A proline in a surface loop of the gammaproteobacterial mRNA interferase YafO marks one side of the site considered here, which extends across a helix to an exposed strand. The binder is a 66-residue miniprotein with an N-terminal loop and two helices. Every structure, and every gain, loss or lack of effect, is estimated by computation rather than measured.

Target sequence: MGVSVTVHKDVEFHEVAIVYAKLLEHWKRTALLPSVFGRDGQWEHNSRTLDSNIYKLHIRMPDEIPWEKYKPQIDRYSDNYLVYVQHWMDSKSFQVISIMSPKAHELAKTSFLTELERRAEEFHSI

Starting binder: QKSGDDVHDASMEELIEILLKMFKKVLKRMAEKAKKFGDEEAKFAIRAALSNFEEMLSELLEILMQ

Co-folded model of the target and the binder:
Amino acid sequence: MGVSVTVHKDVEFHEVAIVYAKLLEHWKRTALLPSVFGRDGQWEHNSRTLDSNIYKLHIRMPDEIPWEKYKPQIDRYSDNYLVYVQHWMDSKSFQVISIMSPKAHELAKTSFLTELERRAEEFHSI
Amino acid sequence: QKSGDDVHDASMEELIEILLKMFKKVLKRMAEKAKKFGDEEAKFAIRAALSNFEEMLSELLEILMQ
């Protein structure tokens, strides 16, 4: 249905990012939630992340047990994030810009957010 | 021009190969854990990884067979 997902060249855990980007593409096309995907939300604690269309998706890594299918997405918390961006001009175009694991919550309190904004800006400039 | 790989056009063979590479790395880490932490922790870690692998493979195959 026209949904396109790419993976940023600097992404961490490159193989995970490619596989999970395919799962992200399917989720955006169909709303069928992969078992490794959890709570999702726009990153709103910083005006720059909000302006950059950056999303934080809780994920289970390949060596973790995936969530049960009937567990609601909003209740699926983890300390690993798949960070993706929705293009400002093309709402069906997305990019996975980071896999934050382990201790994603701690990393999110650092200047790493500036790196996420840089990667997002590269994607938006296409 | 897009930055990074476009996963929408990735072939089934490419995705399966990447998944297998990912799982192999996980299994190598589990074997190292077995040497350090003993059989029960290794069994749990291997079961978790296998459960995730089975689920991801199933989900990917459904996507590709549509």

Residues belong to the binder unless marked as the target's. Each mutant is made from and compared with the template, the best design so far.

The first mutant has leucine in place of Lys21, arginine in place of Lys25 and phenylalanine in place of Glu55. Lys21 grazes target Glu15, Lys25 forms a salt bridge with it, and Glu55 rests against target Ser35. The mutant ranks lower and is set aside. It has no reliable binding geometry, so any role for the altered charges near target Glu15 is conjecture.

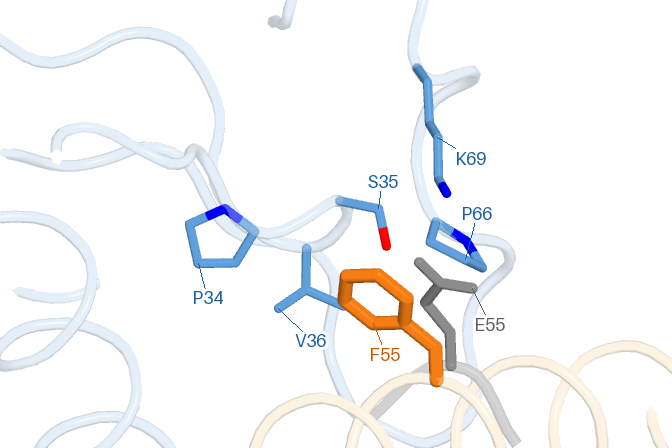
Phenylalanine in place of Glu55 near target Ser35 and Pro66, with the old side chain gray, the new orange and target residues blue. Dashes in these pictures mark polar contacts in a single prediction; the text counts only contacts that most of the models share.

Serine in place of His8 alters a loop residue that lies against target Glu25 and hydrogen-bonds to it. The calculation favors this mutant, which becomes the template. Serine keeps the hydrogen bond, and Val7 gains contact with target Lys22, suggesting that a smaller side chain lets the loop settle against the target helix.

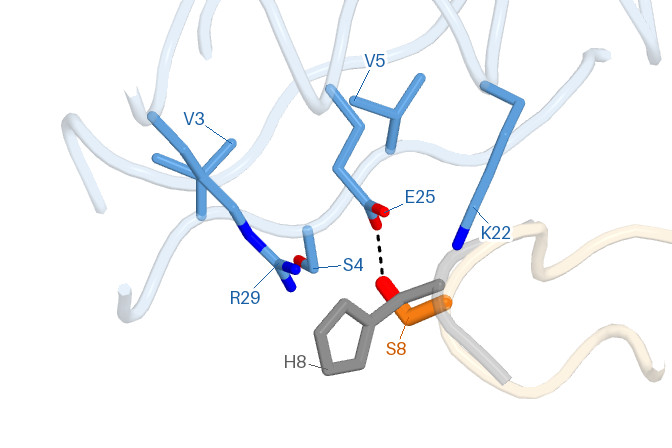
Serine in place of His8, with target Lys22, Glu25 and Arg29.

Next come valine in place of Ser8, phenylalanine in place of Ile18 and methionine in place of Glu59. Ser8 hydrogen-bonds to target Glu25, Ile18 touches target Glu15 and Ile18, and Glu59 bonds to the backbone of target Ser35. The mutant comes out far behind in the prediction and cannot be placed with confidence. Two side-chain hydrogen bonds are presumably forfeited, and the ring may crowd the target helix.

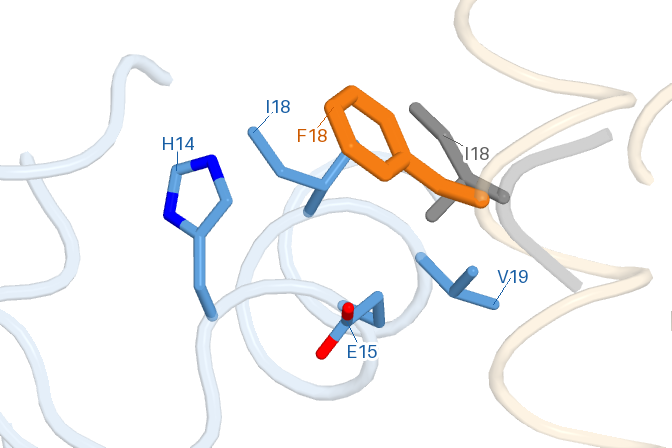
Phenylalanine in place of binder Ile18, with target Glu15, Ile18 and Val19.

Proline in place of Gly4 accompanies glycine in place of Phe23 and alanine in place of Ile63. Gly4 has no stable partner, whereas Phe23 meets target Pro62 and Ile63 meets target His26. The modelled interface deteriorates sharply, leaving no dependable pose. Removing two large hydrophobic side chains probably costs packing, and glycine may also destabilize the first helix.

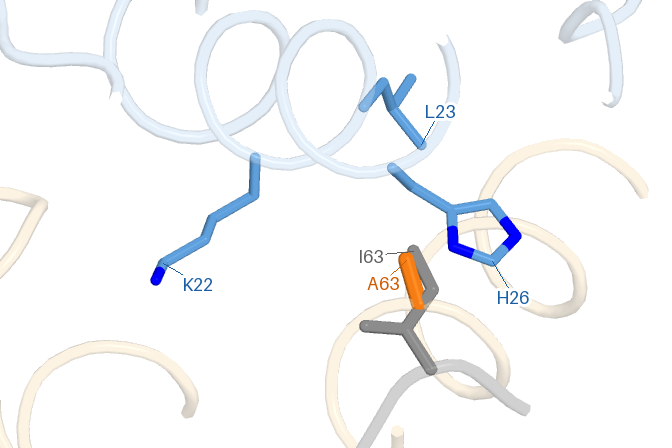
Alanine in place of Ile63, with target Lys22, Leu23 and His26.

Histidine in place of Lys2 changes a residue with no lasting target contact. The ranking is essentially unchanged, and the template stays. Histidine likewise finds no partner, consistent with a loose chain end.

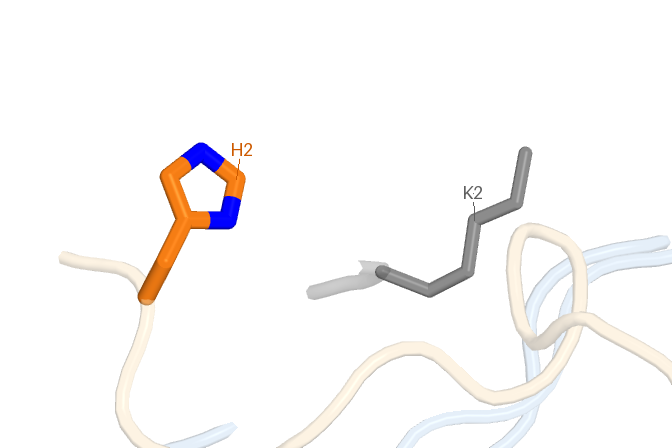
Histidine in place of Lys2, the old binder overlaid on the new pose, with no target residue near enough to draw.

Another mutant carries asparagine in place of Asp6, alanine in place of Val26 and tyrosine in place of Phe53. Asp6 touches target Thr6 and Val26 target Asp63, while Phe53 makes no consistent contact. It outperforms the template in silico and replaces it. Asn6 still touches target Thr6, Ala26 meets target Pro62, and Tyr53 remains unengaged. At target Glu15, Lys25 gains packing while Lys21 loses a salt bridge. These exchanges single out no cause.

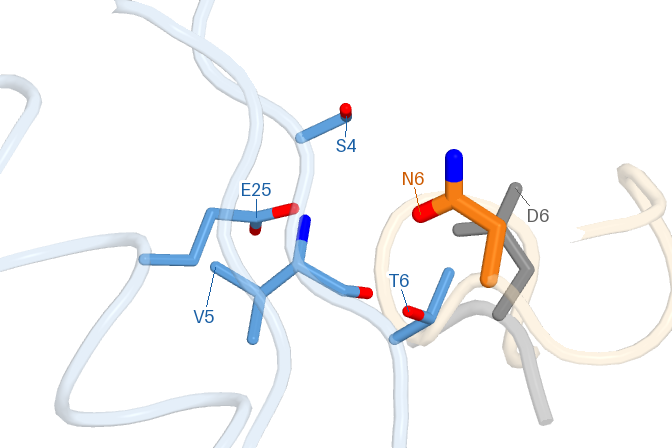
Asparagine in place of Asp6, with target Ser4, Val5 and Thr6.

Histidine in place of Lys2 returns, with leucine in place of Ile18 and arginine in place of Met30. Lys2 is free, Ile18 lies against target Glu15 and Ile18, and Met30 against target Asp63. This combination ranks higher and is carried forward. His2 stays free, Leu18 keeps both partners, and Arg30 adds a salt bridge to target Asp63 as Lys33 loses its own. Elsewhere, Asn6 bonds to target Ser4, Lys21 pairs with target Glu15 and Ala49 reaches target Asp63, though Leu60 leaves target Lys22. The new polar contacts may help, but no substitution is isolated as the cause.

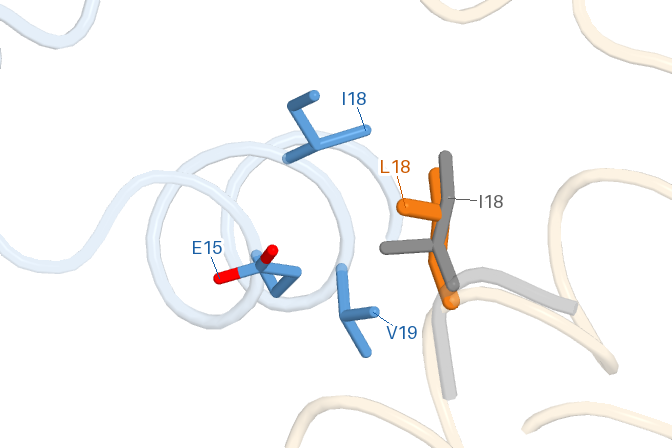
Leucine in place of binder Ile18, with target Glu15, Ile18 and Val19.

The next substitutions are glutamine in place of Leu19, lysine in place of Arg30 and lysine in place of Asn52. Leu19 brushes target Val19, and Arg30 pairs with target Asp63. Asn52 hydrogen-bonds to the backbone of target Met61, Pro62 and Glu64 and touches target Pro62 and Pro66. The calculation strongly disfavors the mutant and settles on no binding mode. Plausibly, a long lysine cannot reproduce the compact amide's bonds to this loop.

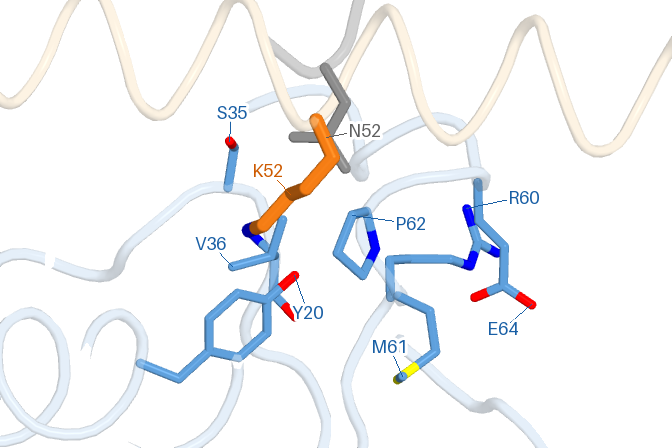
Lysine in place of Asn52, overlaid on the earlier pose, with target Met61, Pro62 and Glu64.

Tyrosine in place of Val7 enlarges a residue that pairs backbone to backbone with target Val5 and nestles among target Val5, Ala21, Lys22 and Glu25. The mutant underperforms by a wide margin in silico. Tyr7 touches only target Ile18, and although Ala26 gains contact with target Pro62, hydrogen bonds vanish from Asn6 to target Ser4 and from Ser8 to target Glu25 and Arg29. The ring appears too large for the niche between strand and helix, dislodging its neighbors too.

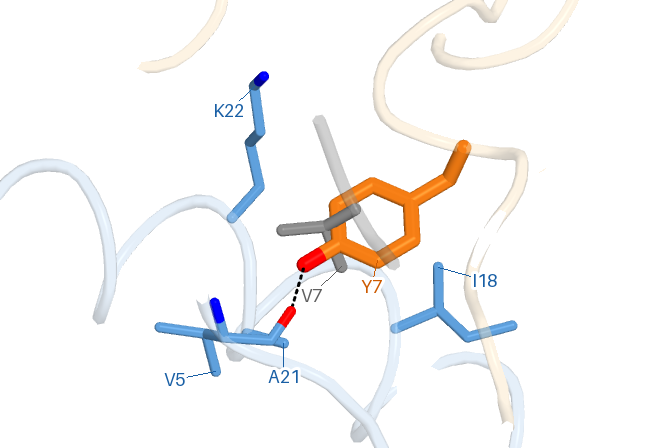
Tyrosine in place of Val7, the old binder overlaid on the new pose, with target Val5, Ile18, Ala21 and Lys22.

Alanine in place of Leu18 is combined with leucine in place of Ala48 and isoleucine in place of Ala49. Leu18 contacts target Glu15 and Ile18, Ala48 target Glu64 and Ile65, and Ala49 target Asp63. The modelled interface improves, and all three enter the template. Leu48 and Ile49 keep the same partners, perhaps covering more of the target loop. Ala18 retains only target Ile18, while Leu19 closes onto target Val19. Lys21 and Arg30 lose their salt bridges, which thus seem dispensable here.

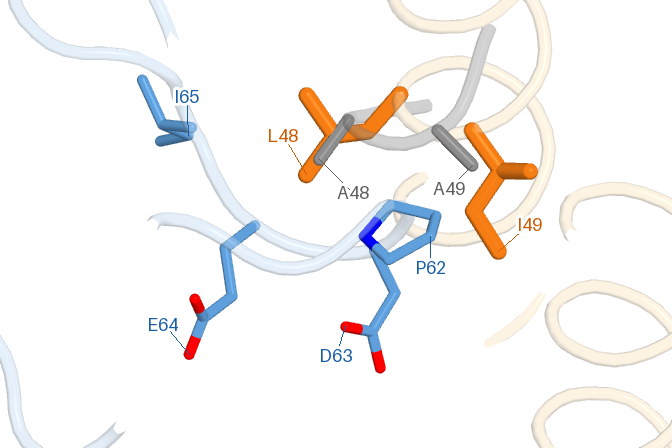
Leucine in place of Ala48 and isoleucine in place of Ala49, with target Asp63, Glu64 and Ile65.

The second helix then receives glycine in place of Asn52, arginine in place of Glu55 and tyrosine in place of Glu59. Asn52 bonds to the backbone of target Pro62 and Glu64, Glu55 has no regular partner, and Glu59 skims target Pro34 and Ser35. The mutant ranks far lower, with its placement uncertain. Glycine lacks the bonding amide and tends to loosen helices, a likely contributor.

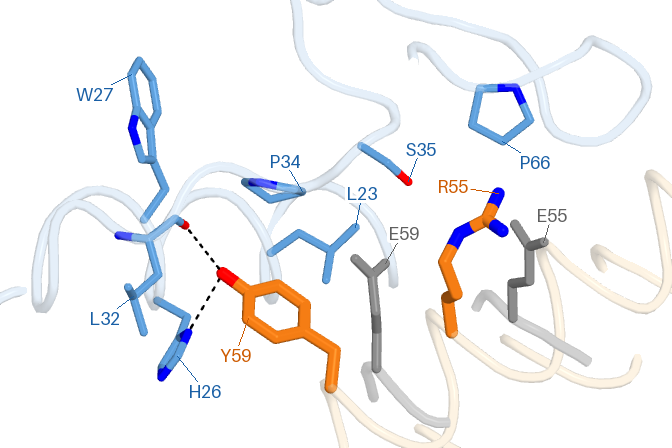
Tyrosine in place of Glu59 and arginine in place of Glu55, with target His26, Pro34 and Ser35.

Isoleucine in place of Asn6, aspartate in place of Ala18 and asparagine in place of Ile49 affect contacts with target Thr6, Ile18 and Asp63, respectively. The prediction puts this mutant far behind and yields no trustworthy pose. A carboxylate beside the hydrophobic target Ile18 and acidic target Glu15 may be costly, as may lost nonpolar surface at position 49.

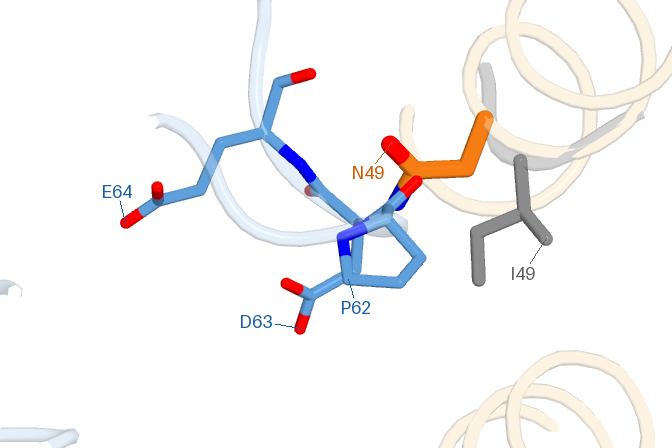
Asparagine in place of Ile49, overlaid on the earlier pose, with target Pro62, Asp63 and Glu64.

Asparagine in place of Val7 comes with tyrosine in place of both Glu59 and Leu64. Val7 occupies its niche, Glu59 skims target Pro34 and Ser35, and Leu64 grazes target Lys22. The mutant is heavily disfavored by the calculation. The binder shifts: Asn7 disengages, and Asp5, Asn6 and Ser8 lose their former partners. Tyr64 still only grazes, and new contacts, including Tyr59 with target Leu23, His26 and Pro34, do not compensate. A polar amide probably suits the largely nonpolar niche poorly.

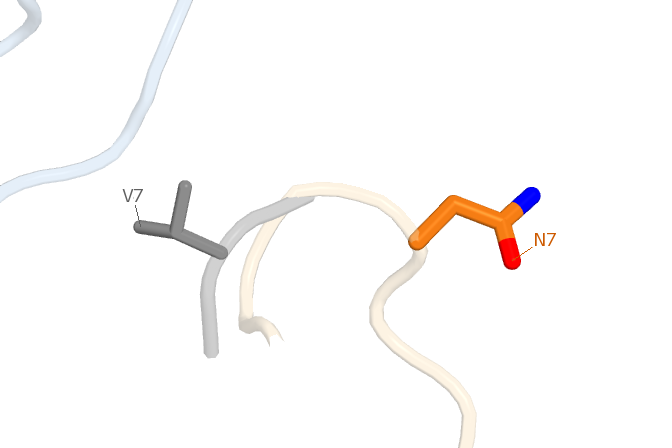
Asparagine in place of Val7, the old binder overlaid on the new pose, with no target residue in drawing range.

Glutamate in place of Gly4 adds a side chain where there is no persistent contact. The mutant draws about level in the prediction and is not retained. Glu4 also stays unengaged, which may explain the tie.

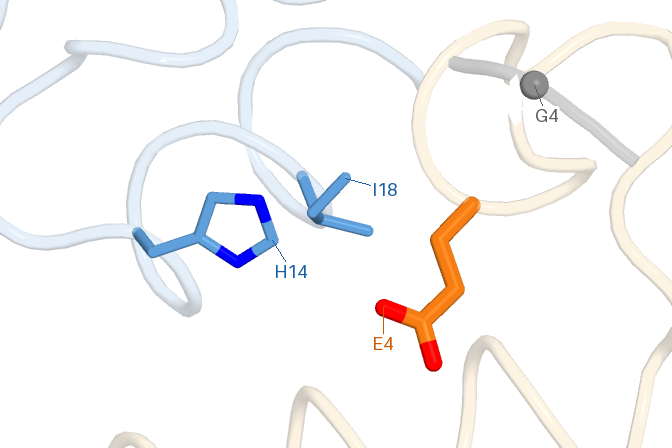
Glutamate in place of Gly4, the old binder overlaid on the new pose, with target His14 and Ile18.

Tyrosine in place of Val7 recurs, alongside serine in place of Leu15 and leucine in place of Met56. Val7 fills its niche, Leu15 leans on target Lys22, and Met56 on target Tyr20 and Val36. The modelled interface deteriorates severely, and no credible pose remains. Tyrosine alone was very damaging in an earlier template and may suffice here, leaving the other two unjudged.

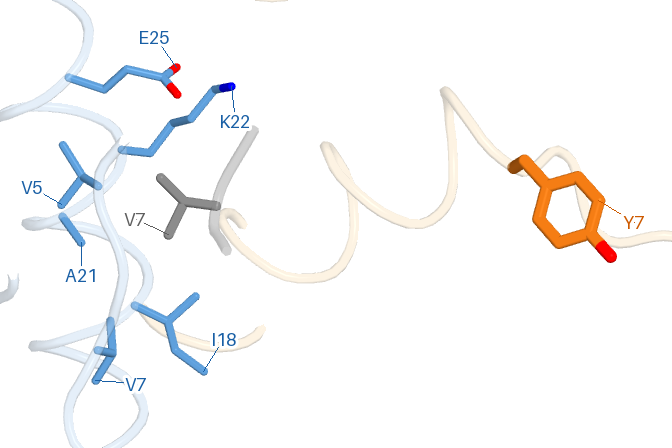
Tyrosine in place of Val7, overlaid on the earlier pose, with target Val5, Ala21, Lys22 and Glu25.

Glutamate in place of Gly4 is now joined by valine in place of Asp5 and asparagine in place of Asp9. Of the old residues only Asp5 is engaged, through a backbone hydrogen bond with target Val7. The mutant comes out ahead in the prediction and is adopted. Val5 keeps that bond and, like Val7, gains contact with target Ile18. Glu4 touches target Thr6 and bonds to target Gln95, His2 bonds to target His14, and Asn9 stays free. Since glutamate alone was neutral, the strand-favoring valine may be ordering the loop, although it is never tested separately.

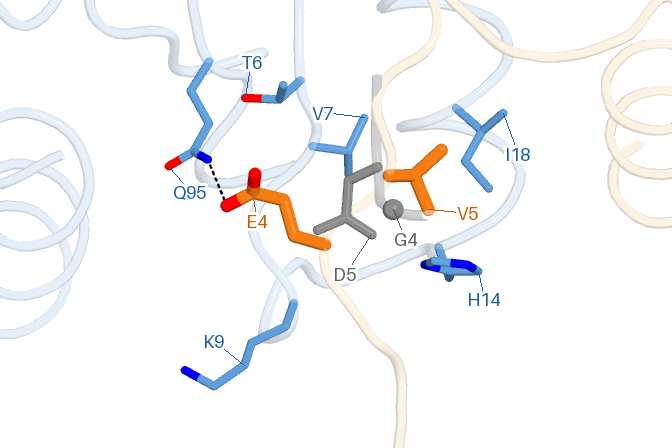
Valine in place of Asp5 and glutamate in place of Gly4, with target Thr6, Val7, Ile18 and Gln95.

This last template is the best design overall, ranking far above the start with a confidently predicted interface: QHSEVNVSNASMEELIEALLKMFKKALKRRAEKAKKFGDEEAKFAIRLILSNYEEMLSELLEILMQ

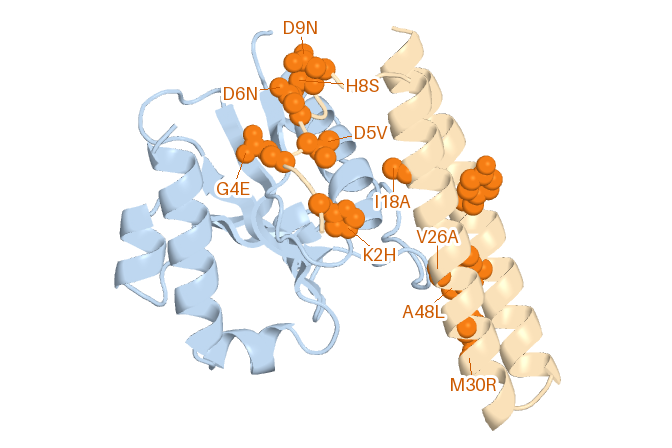
The final complex, with the target pale blue, the binder pale orange and side chains that differ from the start as orange spheres.

The predictions favor a binder whose N-terminal loop pairs with the target strand through the backbones of positions 5 and 7. The clearest preferences, from single substitutions, are compact valine over tyrosine at 7 and a small hydrogen-bonding serine at 8, facing target Glu25. Combined substitutions suggest valine at 5 and alanine at 18 against target Ile18, asparagine at 52 for the backbone around target Pro62, and larger aliphatic residues at 48 and 49. In the final model, hydrophobic Leu15, Leu19, Met22, Phe23, Met56, Leu60 and Ile63 cover the target helix and adjoining loops, while Lys25 pairs with target Glu15. The calculations argue against a bulky ring at 7 and, less directly, against a polar residue there, an acid at 18, replacing Asn52, or stripping away the side chains of Phe23 and Ile63.